# Comparing minibinder variants against acyl carrier protein

The target is acyl carrier protein from Lactobacillaceae.

Target sequence: MTNEEIFNKVQAILMDQFDLESNEVQLTTNFENDMEVDSLDLFEVLNKVEEEFDIELEVAEDIASVQDLVNKIQEQLSAK

Starting binder: SPENIEEFLEEYRPALENLVEKVVKKYKKGESSEEDLQRALNFIVAYYKHKFDMTDDDAEALKKFVERLNEEFLAQ

Folding the sequences together gives this model.
């Protein structure tokens, strides 16, 4: 799966979860600073990502931006 | 990382109470399972441990604090 394909799926999840437009979710978008996501919001997003990609994400990893999440998904998919 | 875990817990008590109350309320309404409740509580602890770079001892103190809040909200 390409990084673009991963980003598109992550973008769709975030747009649906937070009722956002596509231009409001970019690779540079920061969860805490740009979206005001609390820990439970992030928990729900990570659960949806794990289900979408059939992967496990480590809770202790610092995922600050959309790019960080996409990179982590790519790493877990490659480890399968 | 916090220099004093007790002062940290006092400072962040309102935020932790809000998070724990939300997940316990969902469970008490039958909208999540006991397993889902425990997973959510574990995530809150892990999130704060990572964000504030806590030692294992401080994270254990945080875990016990979150567990006490869970018990308090379950009893309400």

All structures and binding outcomes here are computed predictions, not measurements.

1. If we make L19H, K26H and F43Q in the starting binder, our first reference, do we lose predicted affinity? Yes, it falls steeply, and no reliable pose emerges. In the reference, binder Phe43 lies against target Ser39, Leu42, Phe43, Leu46 and Val59, while binder Leu19 meets target Leu40. Polar replacements probably suit this largely greasy surface poorly. Binder Lys26 has no stable contact to lose.

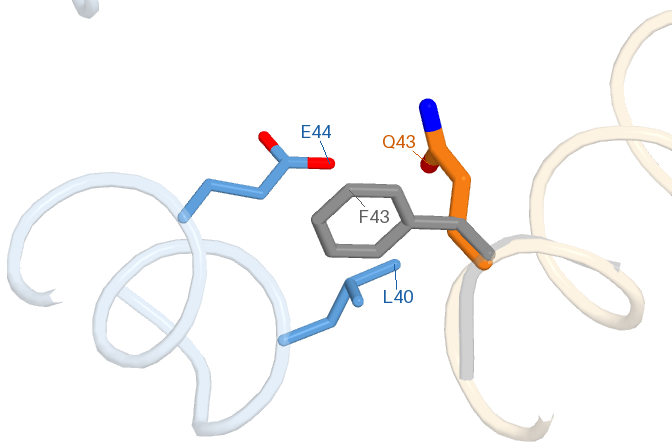
F43Q near target Leu40 and Glu44, with the old binder overlaid on the new pose, the old side chain gray, the new one orange and target residues blue. Only one of the repeated predictions is pictured each time, with dashes for its possible hydrogen bonds; a bond that most other predictions lack is treated as absent in the text.

2. Should the V23A, D36L mutant bind worse than the reference? No, it is predicted to bind far better, and becomes the reference. The binder's smaller Ala23 still meets target Leu40, while its Leu36 grazes target Phe43 and Asn47, replacing an aspartate with no steady partner. Binder Lys26 also gains a salt bridge to target Glu44. Trimming a side chain may improve the fit, and shedding negative charge may suit this acidic target.

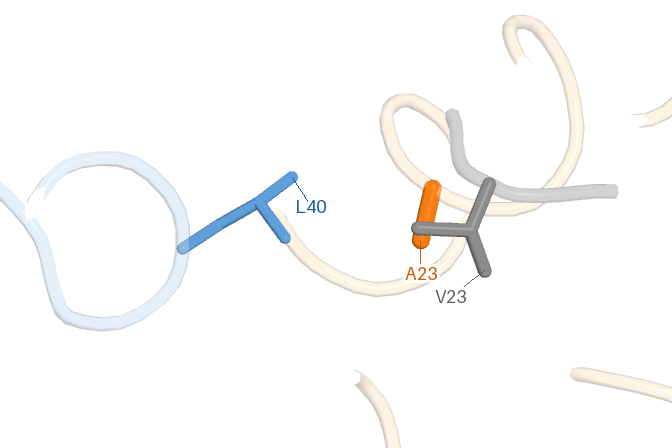
V23A beside target Leu40.

3. Should N18T, Y47F and H50Y go into the affinity-maturation round? No; they seem to undermine predicted binding. Without its hydroxyl, binder residue 47 keeps its packing but loses a hydrogen bond to target Glu32, a plausible cost. Binder Tyr50 meets target Glu61 and Asp62 as histidine does, and binder Thr18 gives up only a faint contact with target Asp38.

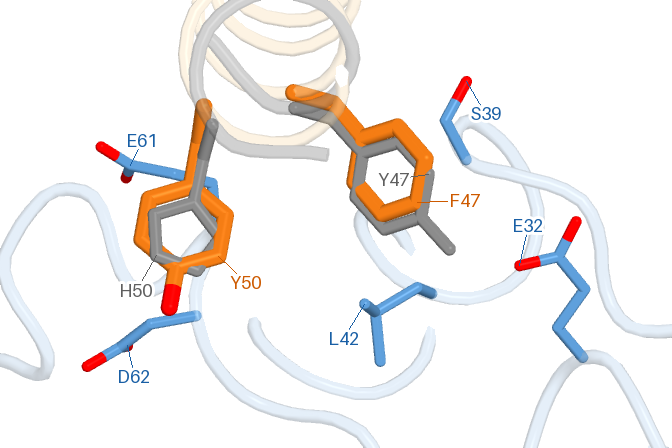
Y47F and H50Y with target Glu32, Ser39, Leu42, Glu61 and Asp62.

4. Is the R39K, F43V mutant a stronger binder than the reference? No, it is predicted to be much weaker, with no dependable placement on the target. Binder Arg39 in the reference rests on target Phe43, hydrogen bonds to Asn47 and pairs with Glu50. Lysine keeps the charge but may miss that geometry, and valine is probably too short to replace the binder's Phe43 ring.

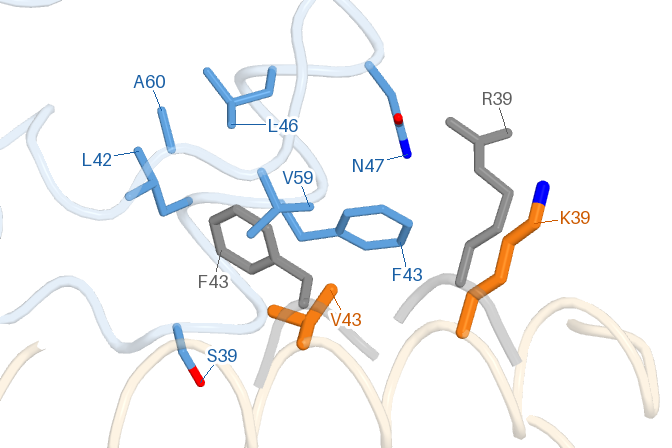
F43V and R39K with target Leu42, Phe43, Leu46 and Asn47.

5. Is R39F with F43W an upgrade over the reference? No, it is a large predicted downgrade. The pose is too uncertain to read new contacts from. Phenylalanine cannot make the polar bonds of binder Arg39, and tryptophan may be the wrong shape for the patch that binder Phe43 covers.

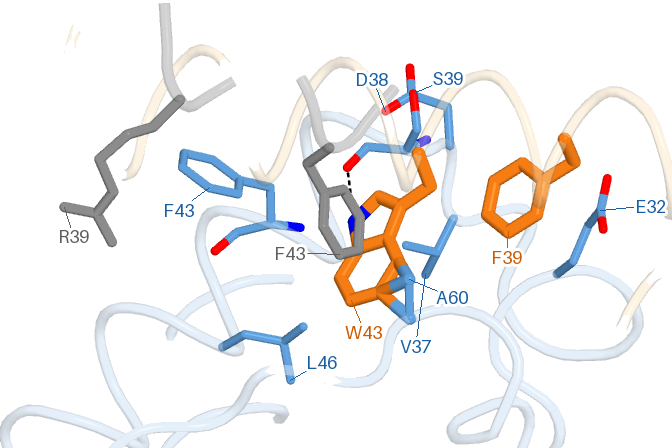
F43W and R39F with target Ser39, Phe43, Leu46 and Ala60.

6. If we make S32F and L36S, do we lose affinity? No, we are predicted to gain it, and this mutant becomes the reference. Binder Ser32 sits in a loop without a stable partner, whereas Phe32 reaches target Leu40, Phe43 and Glu44. This added packing probably outweighs the small change at binder position 36, where serine still brushes target Phe43 but no longer Asn47.

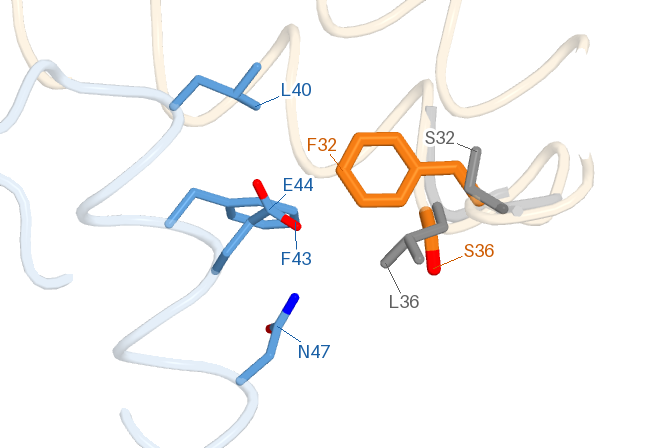
S32F and L36S with target Leu40, Phe43, Glu44 and Asn47.

7. In deciding what to keep, should we expect the Q38E, H50K, T55S mutant to bind worse? Yes, it is predicted to trail the reference. Binder Lys50 stays against target Glu61 and swaps histidine's packing on Asp62 for a salt bridge, but binder Ala46 loses target Glu61. Binder positions 38 and 55 make no lasting contact either way. A new charge pair does not guarantee a better design.

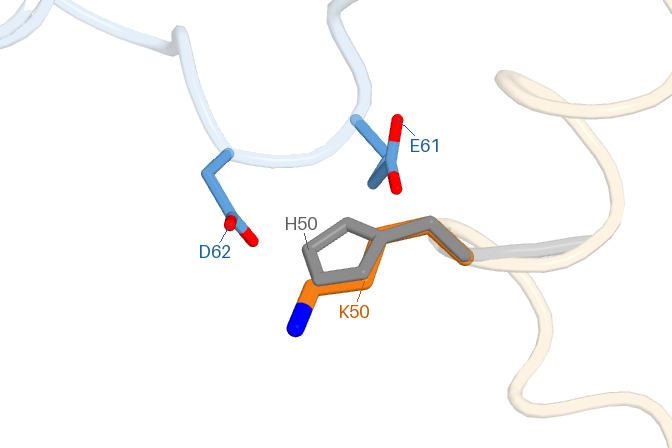
H50K beside target Glu61 and Asp62.

8. Do F32R and S36N belong in the affinity-maturation round? They are optional; predicted binding seems about the same, so the reference stays. Binder Arg32 trades the ring's packing for a salt bridge to target Glu44, and binder Asn36 sits more fully on target Phe43. Binder Arg39 loses its hydrogen bond to target Asn47. The gains and losses may roughly cancel.

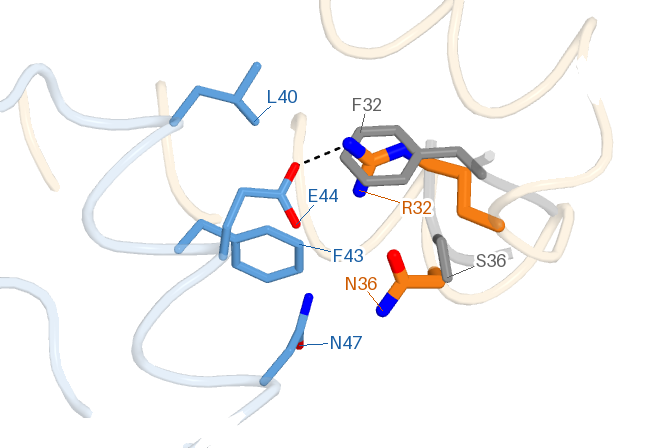
F32R and S36N with target Leu40, Phe43, Glu44 and Asn47.

9. Does the L19W, F43W, I44S mutant bind more strongly than the reference? No, its modelled binding is far weaker. Binder Trp43 keeps most of phenylalanine's partners, binder Ser44 hydrogen bonds to target Ser39, and binder Trp19 only skims the surface. However, binder residues 43 and 46 lose target Glu61, while binder Tyr47 and His50 lose target Glu32 and Asp62, respectively. The bulky rings may displace that end of the second helix.

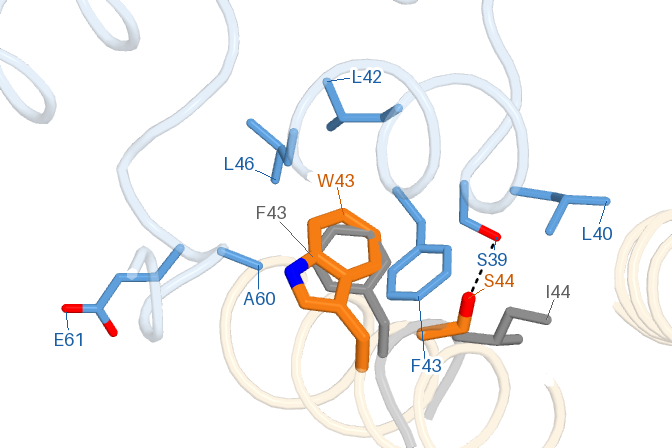
F43W and I44S with target Ser39, Leu42, Phe43, Leu46 and Glu61.

10. Are L19E, K22R and R39Q together an upgrade? Yes, predicted binding improves, and all three enter the reference. Binder Arg22 keeps lysine's salt bridge to target Asp38 and adds one to Asp41. Binder Glu19 gains packing on target Leu40 and a hydrogen bond to Ser39, despite Asp38's like charge nearby. These first-helix gains apparently outweigh the lost bonds from binder residue 39 to target Asn47 and Glu50, and from binder Tyr47 to target Glu32.

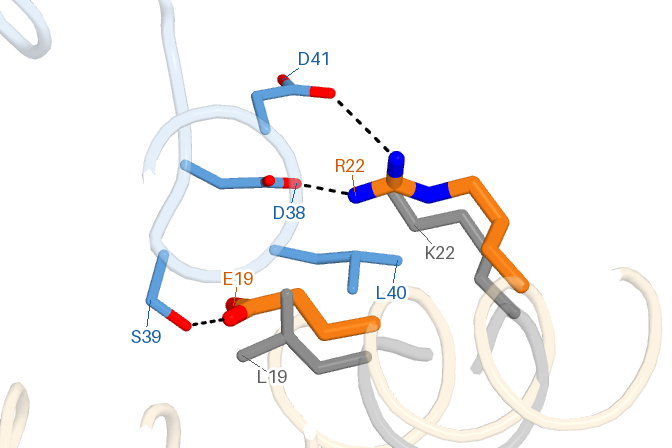
L19E and K22R with target Asp38, Ser39, Leu40 and Asp41.

11. If we make K26I and F43L, do we lose affinity? Yes, predicted affinity drops sharply. Binder Leu43 holds on to only target Phe43 and Ala60, losing Ser39, Leu42, Leu46 and Glu61, which suggests that being hydrophobic is not enough here. Binder Ile26 also forfeits the salt bridge to target Glu44, so both substitutions may contribute.

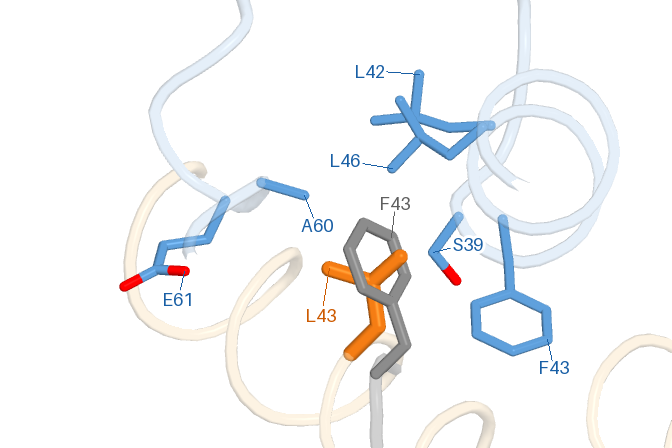
F43L with target Ser39, Leu42, Phe43, Leu46, Ala60 and Glu61.

12. Should the E19N, A23L, F43L mutant bind worse than the reference? Yes, it is predicted to be far worse, with no convincing bound arrangement. Leucine again replaces the binder's Phe43 ring, binder Leu23 may crowd target Leu40 where alanine fits, and the shorter binder Asn19 may fall short of target Ser39.

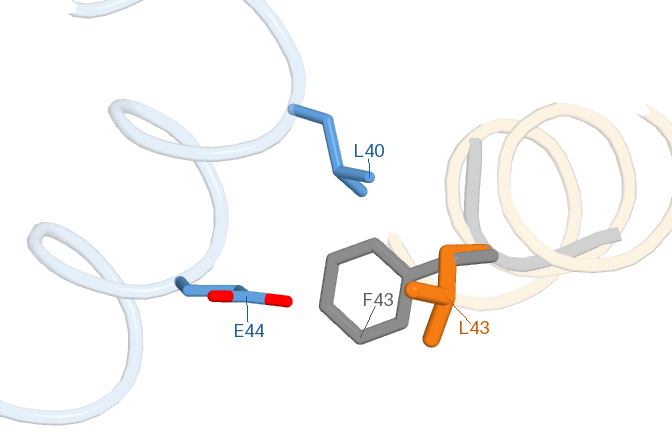
F43L near target Leu40 and Glu44, with the old binder overlaid on the new pose.

13. Should R22E, I44L and H50N go forward to affinity maturation? No; they seem to undermine predicted binding severely. Reversing the charge at binder position 22 removes the salt bridges to target Asp38 and Asp41, probably a major cost. Binder Asn50 only grazes target Glu61 and Asp62, where histidine packs, and binder residue 44 remains in marginal contact with target Ser39.

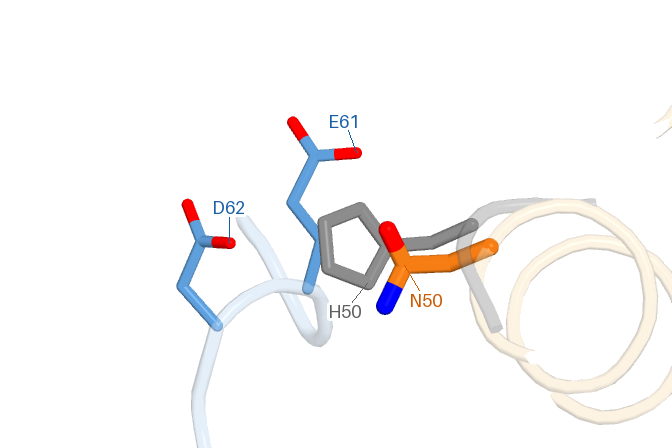
H50N beside target Glu61 and Asp62.

14. Is the E19M, Q39K, H50R mutant a stronger binder than the reference? No, it is predicted to be weaker. Binder Met19 lies against target Asp38, Ser39 and Leu40 but lacks glutamate's hydrogen bond. Binder Lys39 and Arg50 keep their predecessors' partners without adding salt bridges, and binder Phe43 and Ala46 lose target Glu61. Extra positive charge apparently does not compensate.

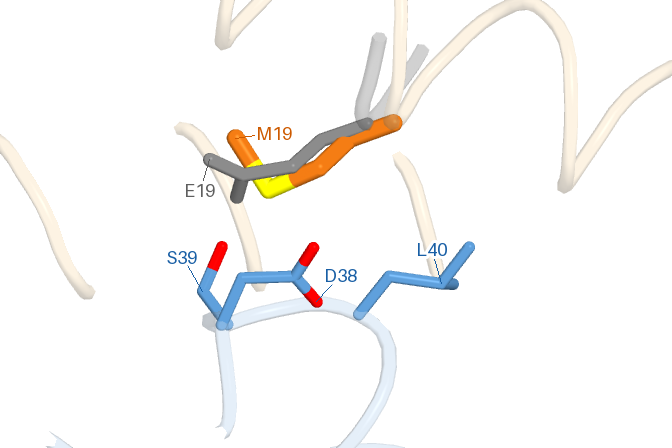
E19M with target Asp38, Ser39 and Leu40.

15. Is R22Y with F43M an upgrade for binding? No, it is a steep predicted downgrade, and the pose is uncertain. Tyrosine cannot reproduce binder Arg22's salt bridges to target Asp38 and Asp41, and flexible methionine probably stands in poorly for the flat ring of binder Phe43.

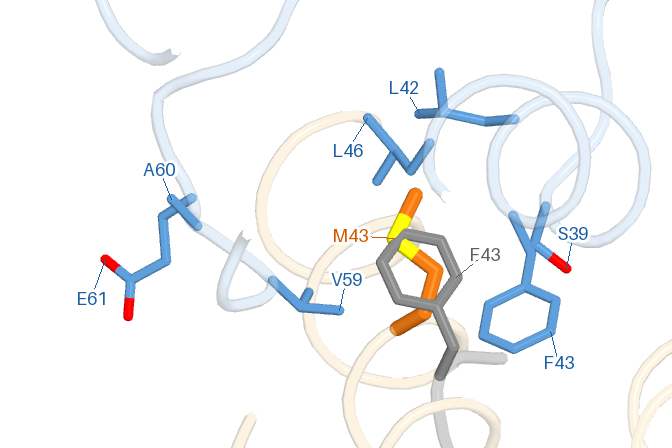
F43M with target Ser39, Leu42, Phe43 and Leu46.

16. If we make E19Y, F32M and F43Y, do we lose affinity? Yes, the predicted loss is large. Binder Tyr43 adds just a hydroxyl, yet no longer meets target Ser39, Leu42 or Glu61, perhaps because the site has little room for it. Binder Met32 only brushes phenylalanine's partners, Tyr19 lacks glutamate's hydrogen bond, and Tyr47 leaves target Ser39 and Leu42, so the cause may be shared.

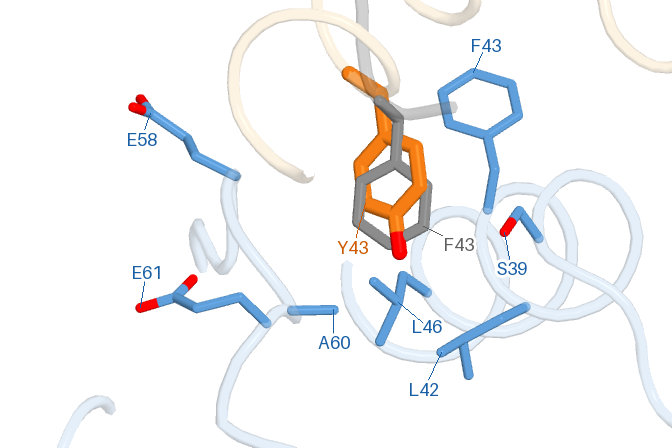
F43Y with target Ser39, Leu42, Phe43, Leu46 and Glu61.

17. Should we expect the S36M, Y47L, Y48V mutant to bind worse than the reference? Yes, predicted binding is worse. Binder Met36 settles onto target Phe43, but binder Leu47 trades target Leu42 for Glu61, and binder Val48 loses a light touch on target Ser39. Binder Phe43 also leaves target Ala60 and Glu61, suggesting that the tyrosines help seat the second helix.

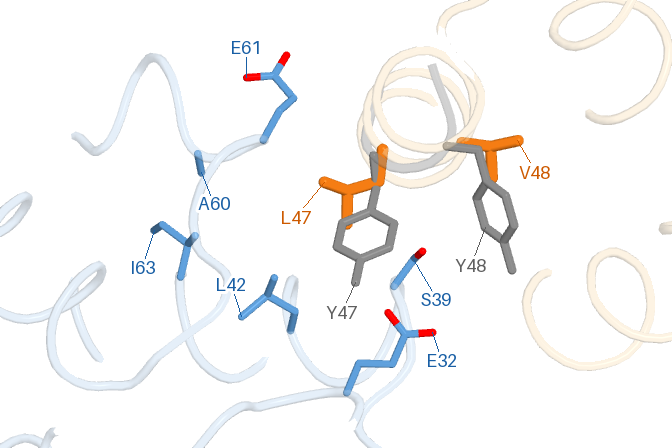
Y47L and Y48V with target Glu32, Ser39, Leu42 and Glu61.

The best design overall is mutant 10, predicted to bind far better than the start. It carries L19E, K22R, V23A, S32F, D36S (by way of leucine) and R39Q.

Final binder: SPENIEEFLEEYRPALENEVERAVKKYKKGEFSEESLQQALNFIVAYYKHKFDMTDDDAEALKKFVERLNEEFLAQ

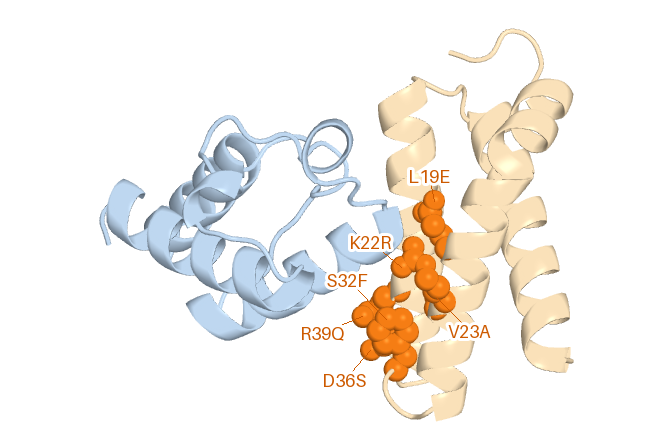
The final complex, with the target pale blue, the binder pale orange and side chains that differ from the start as orange spheres.

What does this target want? The predictions favor phenylalanine at binder position 43, covering target Leu42, Phe43 and Leu46. Every mutant that replaces it fares far worse, although each also carries other substitutions. Around it, they favor the binder's Tyr47 and His50, a small Ala23 against target Leu40, and Phe32 in the loop, where arginine does about as well when paired with Asn36.

They also favor positive charges with specific partners: binder Arg22 with target Asp38 and Asp41, and binder Lys26 with target Glu44. Binder Lys51 pairs with target Glu32 but is never varied. Binder Glu19 supplies a hydrogen bond to target Ser39, and neutral glutamine suffices at binder position 39. The predictions argue against reshaping the binder's Phe43, putting an acid at position 22, or replacing His50 just to add positive charge.